# Editing a nanobody against an Mss4-like protein

The target, an Mss4-like protein from Saccharomycetales: MSYLTYEEAKDFENAILRCPFEKCNARLIKLLPALLETKTVITGAPEMTRESTQFFKVNDVWDFDNIGVLRPAELKTELSVVGPLAKVERLLICSDCDRGPLGFAGFKDDSETDVKKLSYFLSCESVLYDKQ

The starting nanobody, numbered sequentially along its chain: QVQLQESGGGLVQTGGSLRLSCKASGRTESIGEMAWSRQAPGKQREFVASIYLSDGSTYYSGSVKGRFTVSRDNAKETVYLQMNDLKPEDSAVYYCAALAETPSADPDIYYIYWGRGTQVTVSS

A model of the two together, with the target as the first chain:
């Protein structure tokens, strides 16, 4: 069974994003048109599982089928501002295998501490694209 | 880890009411927020309502606001979805979900957990 490239997936409609790790491939989120439209270039992001330049913004954590959100002891970014975020606080991982990072999350406001206000970004390159 | 069990689904007529329950078990003290979502056959799962367990703050989708109410028990182990003025388009499998944090020696991690769902059918 072969996965799609990003270019194939964006034309397939409603592809599934999956954990990239062998013997896992847990379903992360459905690639709905609304999610596809959020794709943006982000520089200075934390190191991801694969070299990453483009990210989907996930507006509602409840859109994830499976996700883990970790607060690392040390967060390795060269910049305090990453895309729209004033600070990066969390990394995204697969909830089934605990591997990653698959993305990151943080706050638009440097003074914000309420986890309900986190913005989530999923690496377009660090996931697999599946028909179902 | 956290386990979620929904109950209270069933068949009800248009205009009727139904109350769903979701009992959390396991490491329930780590749960910060619980939510209800629903999925009708052939459609995407959609957010319905959520409640922040610490302060009781609630959030609703536009399609249910004013008709549905999410609440929690005093022990913060069960959340409810009171559904009033039900319509055929409310027919779906309703899923309970939770965001629960597990402290560790180094990083703090929280996960999303989903229940198995309970069927609600609204007849005309």
């Amino acid at each position: 069974m072969s996965y799609l490239t990003y270019e194939e997936a964006k034309d397939f409609e409603n592809a599934i994003l999956r954990c990239p790790f062998e013997k896992c491939n847990a379903r992360l989120i459905k690639l709905l048109p609304a999610l596809l439209e959020t794709k943006t270039v982000i520089t200075g992001a934390p190191e991801m599982t694969r070299e990453s330049t483009q990210f989907f913004k996930v507006n509602d954590v409840w859109d994830f089928d499976n996700i883990g959100v970790l607060r690392p002891a040390e967060l390795k970014t060269e910049l305090s501002v990453v895309g729209p975020l004033a600070k990066v606080e969390r990394l995204l991982i697969c909830s089934d295998c605990d591997r990653g990072p698959l993305g990151f999350a943080g706050f638009k406001d440097d003074s914000e501490t309420d986890v309900k206000k986190l913005s989530y970004f999923l690496s377009c390159e660090s996931v697999l694209y599946d028909k179902q | 880890q956290v386990q979620l069990q929904e109950s209270g689904g069933g068949l009800v007529q248009t205009g009727g009411s139904l109350r769903l329950s979701c009992k959390a078990s396991g490491r329930t003290e780590s749960i910060g927020e619980m939510a209800w979502s629903r999925q009708a056959p052939g459609k995407q799962r959609e957010f319905v309502a959520s409640i922040y367990l610490s302060d009781g703050s609630t959030y609703y989708s536009g399609s249910v606001k004013g008709r549905f109410t999410v609440s929690r028990d005093n022990a913060k182990e069960t959340v409810y979805l009171q559904m009033n003025d039900l319509k055929p388009e409310d027919s779906a499998v309703y899923y309970c979900a939770a965001l629960a944090e597990t402290p560790s020696a180094d990083p703090d991690i929280y996960y999303i957990y989903w229940g198995r769902g309970t069927q609600v059918t609204v007849s005309s």

Every structure and effect on binding described here was computed, not measured.

## 1. Positions 99 and 108–110

The first variant changed the binder's CDR3 loop: L to H at position 99, D to E at 108, I to E at 109 and Y to F at 110. It was expected to reduce affinity, so the starting design remained the incumbent.

E108 formed salt bridges with target R71 and R90, but the pose shifted. Position 109 lost its packing on target I93, and binder E33 and A35 came off target W62. The new charge pairs may not have repaid that lost packing.

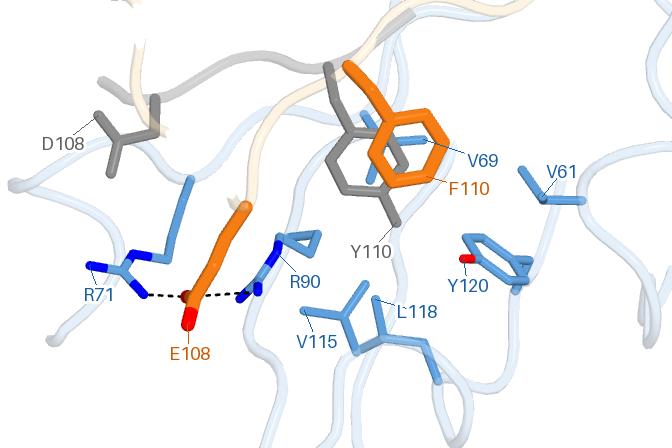
Y to F at 110 and D to E at 108 near target V69, R71 and R90, with old side chains gray, new ones orange and target residues blue. Here and below, any dashes link polar atoms that lie close in one sampled model; the text counts only contacts that most of the models share.

## 2. Positions 107, 109, 111 and 112

Next came P to K at position 107, I to F at 109, Y to R at 111 and I to Y at 112. Expected affinity fell sharply.

The original residues had packed against target L70, I93, S95 and W62. No reliable pose emerged for the variant, so the damage could not be traced to one edit.

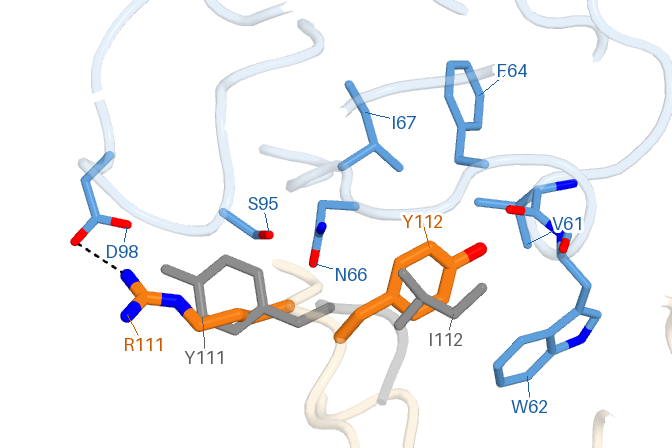
I to Y at 112 and Y to R at 111 near target W62, I67, S95 and D98.

## 3. Position 112

I to L at position 112 was expected to leave affinity about the same, and was not kept.

Both residues packed on target W62 and made a backbone hydrogen bond with target I67. Leucine traded contact with target N66 for F64 and I67, apparently an even exchange between similar hydrophobic side chains.

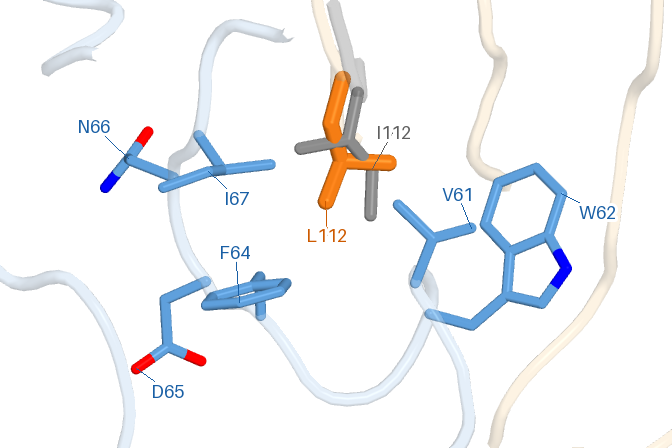
I to L at 112 beside target W62, F64, N66 and I67.

## 4. Positions 97 and 110

Pairing A to R at position 97 with Y to R at 110 was expected to reduce affinity greatly.

Binder A97 had sat against target W62, and Y110 against target V69 and R90. The new pose was uncertain, though crowding at W62 or repulsion from R90 was plausible.

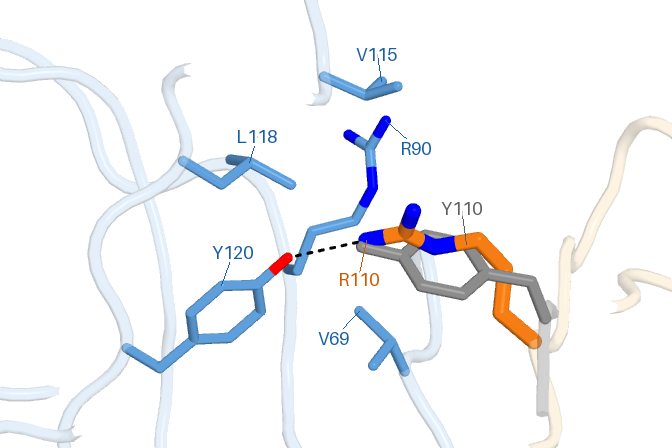
Y to R at 110 near target V69 and R90.

## 5. Position 112

A steep drop in affinity was expected from I to Q at position 112.

This single edit left no dependable pose. Isoleucine had rested on target W62, and a polar amide was probably a poor partner for that broad aromatic surface.

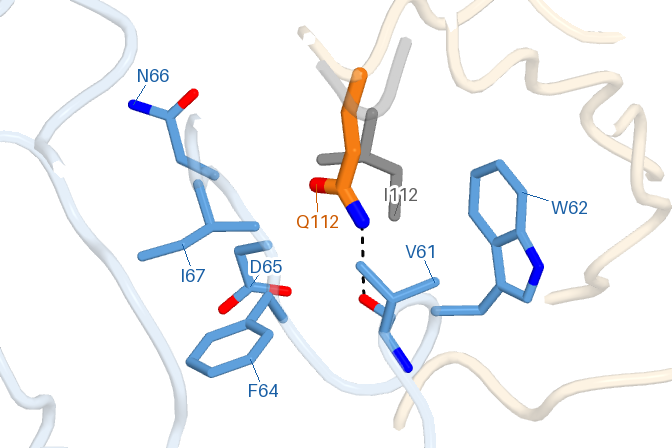
I to Q at 112 near target V61, W62 and F64.

## 6. Positions 35, 50, 97 and 111

This variant combined A to V at position 35, S to Y at 50, A to G at 97 and Y to M at 111. It was expected to reduce affinity substantially.

Binder Y50 gained packing on target W62, but G97 only grazed that ring and F47 lost it. M111 could not keep tyrosine's hydrogen bond to target D98. Any of these losses might have contributed.

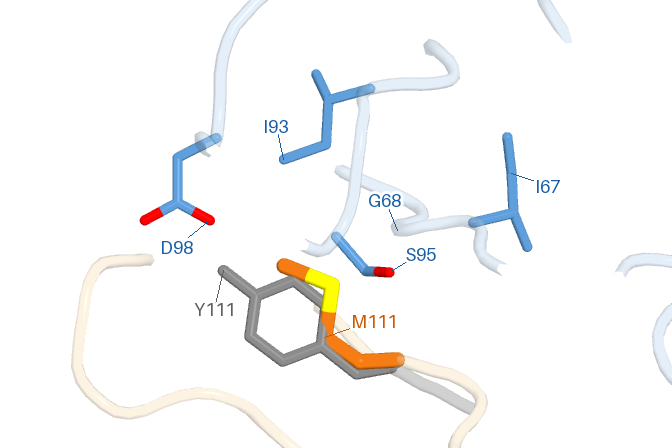
Y to M at 111 near target G68, S95 and D98.

## 7. Positions 33 and 109

With E to K at position 33 in CDR1 and I to L at 109, expected affinity dropped a long way.

Binder E33 had touched target W62, and I109 had packed on target L70 and I93. Without a trustworthy pose, the charge reversal could not be separated from the change in branching.

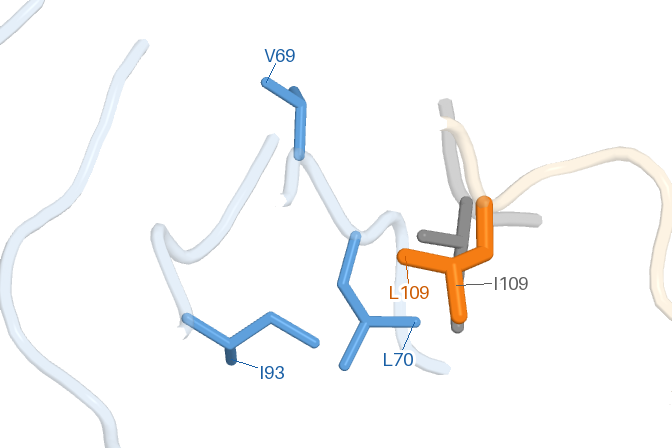
I to L at 109 near target L70 and I93.

## 8. Positions 97, 99, 110 and 112

The edits were A to M at position 97, L to I at 99, Y to W at 110 and I to Q at 112. Together they were expected to reduce affinity severely.

In a shifted pose, binder Q112 hydrogen-bonded to the target backbone at V61 and F64, and W110 reached target L118. However, binder F47 left target W62, and position 99 left target V61. Glutamine at 112 had already fared badly alone, and the new contacts brought no rescue.

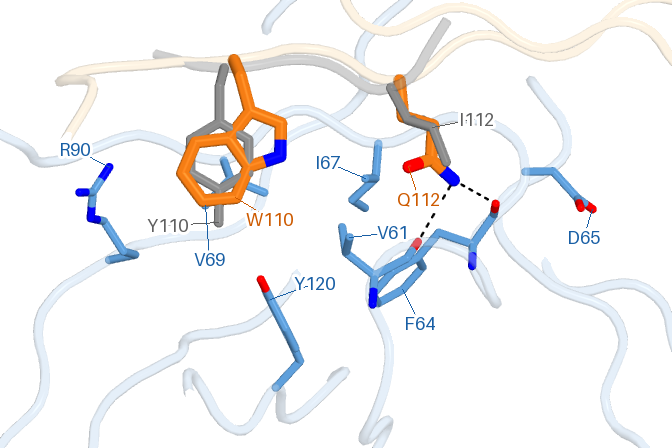
I to Q at 112 and Y to W at 110 near target V61, F64, V69 and R90.

## 9. Positions 59 and 111

Y to S at position 59 in CDR2, together with Y to F at 111, was expected to reduce affinity.

Position 59 gave up only a glancing contact with target K116. F111 added packing on target I93 but lacked the hydroxyl that had bonded to target D98, suggesting that this polar link mattered.

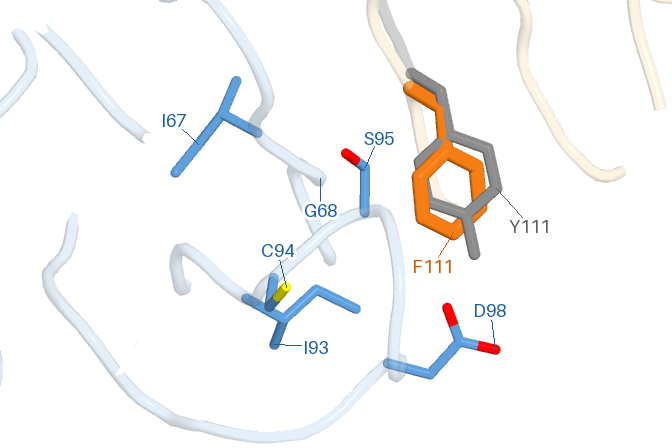
Y to F at 111 near target I93, S95 and D98.

## 10. Position 112

I to D at position 112 was expected to cause a large reduction in affinity.

No convincing pose was found. Burying a carboxylate where isoleucine had met target W62 would mean stripping away its water, a likely reason for the loss.

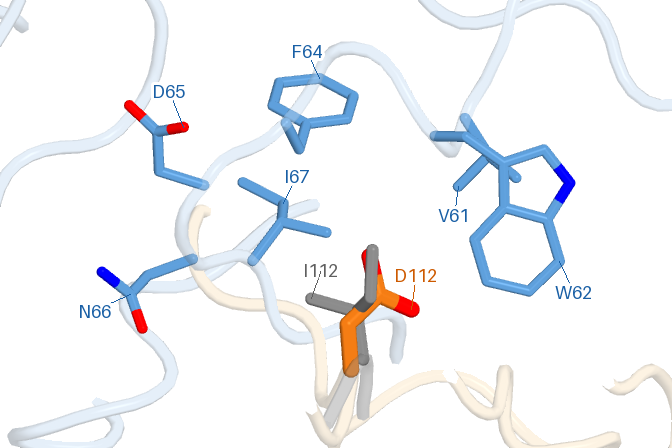
I to D at 112, laid onto the incumbent's pose near target W62, F64 and D65.

## 11. Positions 104 and 111

S to I at position 104 came with Y to K at 111. The pair was expected to enhance affinity, and this variant became the incumbent.

K111 replaced tyrosine's hydrogen bond to target D98 with a salt bridge and also bonded to the backbone of target S95. Binder I112 gained target V61 but lost N66 and its backbone bond to I67. Position 104 had no stable contact before or after, making lysine the likelier contributor, though it was not tested alone.

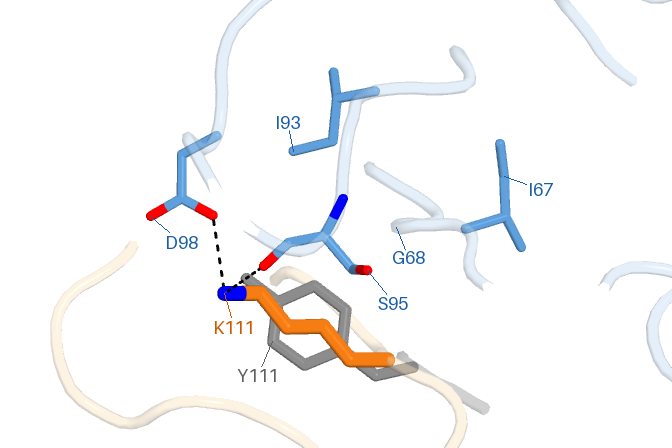
Y to K at 111 near target S95 and D98.

## 12. Positions 99 and 108

Affinity was expected to fall below the new incumbent's with L to I at position 99 and D to E at 108.

Position 99 still packed on target W62, and 108 kept its backbone bond to target R71. The contacts did not explain the decline.

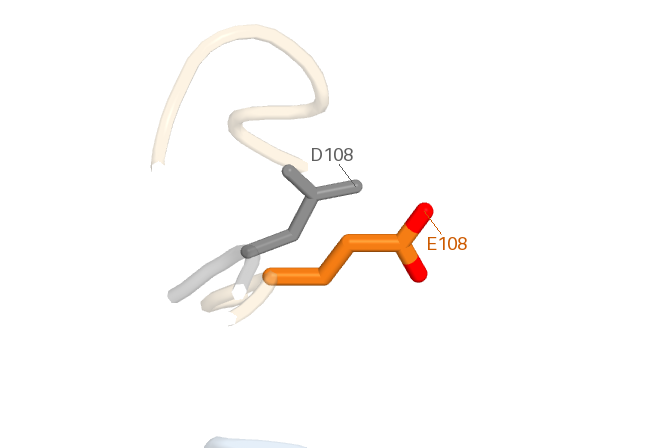
D to E at 108, with no target residue close enough to draw.

## 13. Positions 110 and 112

Y to F at position 110 plus I to F at 112 was expected to reduce affinity drastically.

Binder I112 had nestled among target V61, W62 and I67, while Y110 had bonded to target V69 through its backbone. The variant had no reliable pose. A rigid ring may have fitted poorly at 112, although neither edit was isolated.

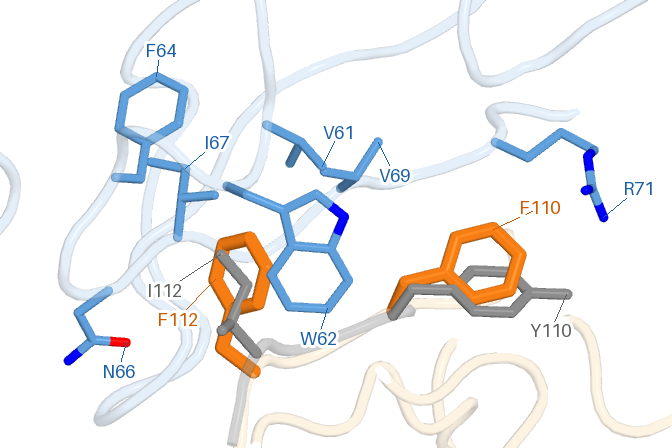
I to F at 112 and Y to F at 110 near target W62, I67 and V69.

## 14. Position 110

On its own, Y to E at position 110 was expected to enhance affinity, and it was carried into the incumbent.

Both residues made the same backbone bond with target V69, so the contacts offered no explanation. Glutamate might have suited the positive charge of nearby target R71, but it formed no salt bridge.

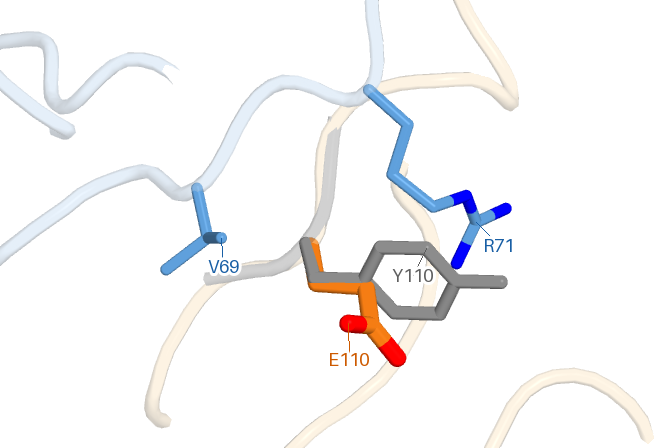
Y to E at 110 near target V69 and R71.

## 15. Positions 50 and 97

Much lower affinity was expected after S to I at position 50 and A to I at 97.

In the incumbent, binder S50 hydrogen-bonded to target K116 and A97 lay against target W62. Isoleucine could not supply that bond and may have crowded the ring, but the pose was too uncertain to tell.

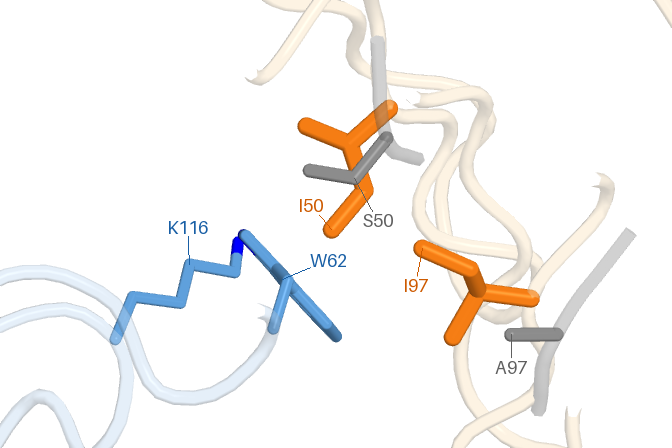
S to I at 50 and A to I at 97 near target W62 and K116.

## 16. Positions 106–108 and 112

This variant made D to L at position 106, P to G at 107, D to V at 108 and I to L at 112. Expected to enhance affinity, it became the incumbent with all four edits.

Position 106 had lacked a steady contact, but now packed on target L70 and made a backbone bond with target A73. Binder I104 also reached L70 as I109 left it, and V108 packed on target R71. L112 restored the backbone bond to target I67. Glycine may have helped the loop settle. Since leucine at 112 had been neutral in the starting design, the gain plausibly came from 106–108.

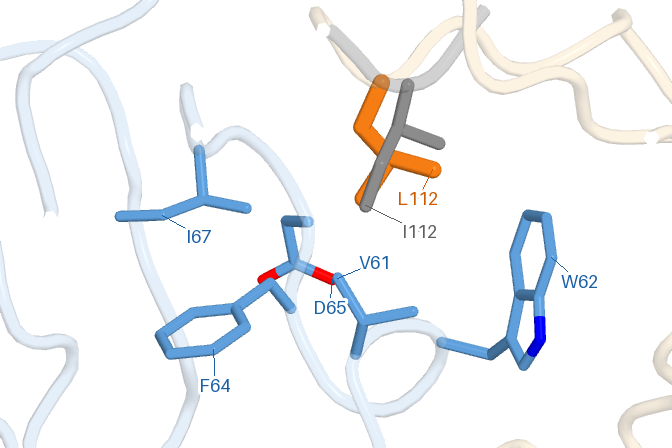
I to L at 112 among target W62, F64 and I67.

## 17. Positions 50 and 108

S to N at position 50 with V to I at 108 left expected affinity essentially unchanged, and the incumbent stayed.

I108 kept valine's contacts with target R71. Binder N50 and E33 both lost their links to target K116, suggesting that those were dispensable here.

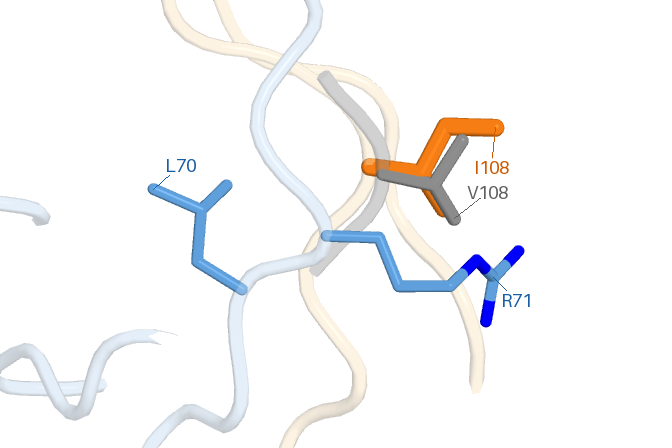
V to I at 108 near target L70 and R71.

## What the predictions favored

The best design came from variant 16 and was expected to enhance affinity greatly over the start. It carried I104, L106, G107, V108, E110, K111 and L112, all in CDR3.

Its sequence: QVQLQESGGGLVQTGGSLRLSCKASGRTESIGEMAWSRQAPGKQREFVASIYLSDGSTYYSGSVKGRFTVSRDNAKETVYLQMNDLKPEDSAVYYCAALAETPIALGVIEKLYWGRGTQVTVSS

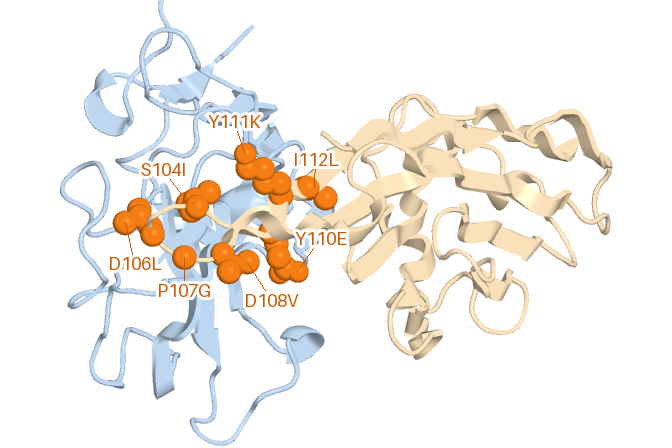
The whole complex, with the target pale blue, the binder pale orange and side chains that differ from the start as orange spheres.

The predictions favored a snug enclosure of target W62 by binder E33, A35, F47, A97, L99 and L112. Position 112 did best with leucine or isoleucine. Next to that site, binder R45 paired with target D65, and R45 and W114 bonded to the target backbone.

CDR3 ran along a target strand, with binder positions 106, 108, 110 and 112 making backbone bonds to target A73, R71, V69 and I67. The favored side chains were hydrophobic at 104, 106, 108 and 109, glutamate at 110, and lysine at 111 facing target D98.

The predictions argued most directly against glutamine or aspartate at 112. More tentatively, because the edits came in groups, they disfavored aromatic rings at 112, replacing A97, L99 or I109, and leaving target D98 without a polar partner at 111.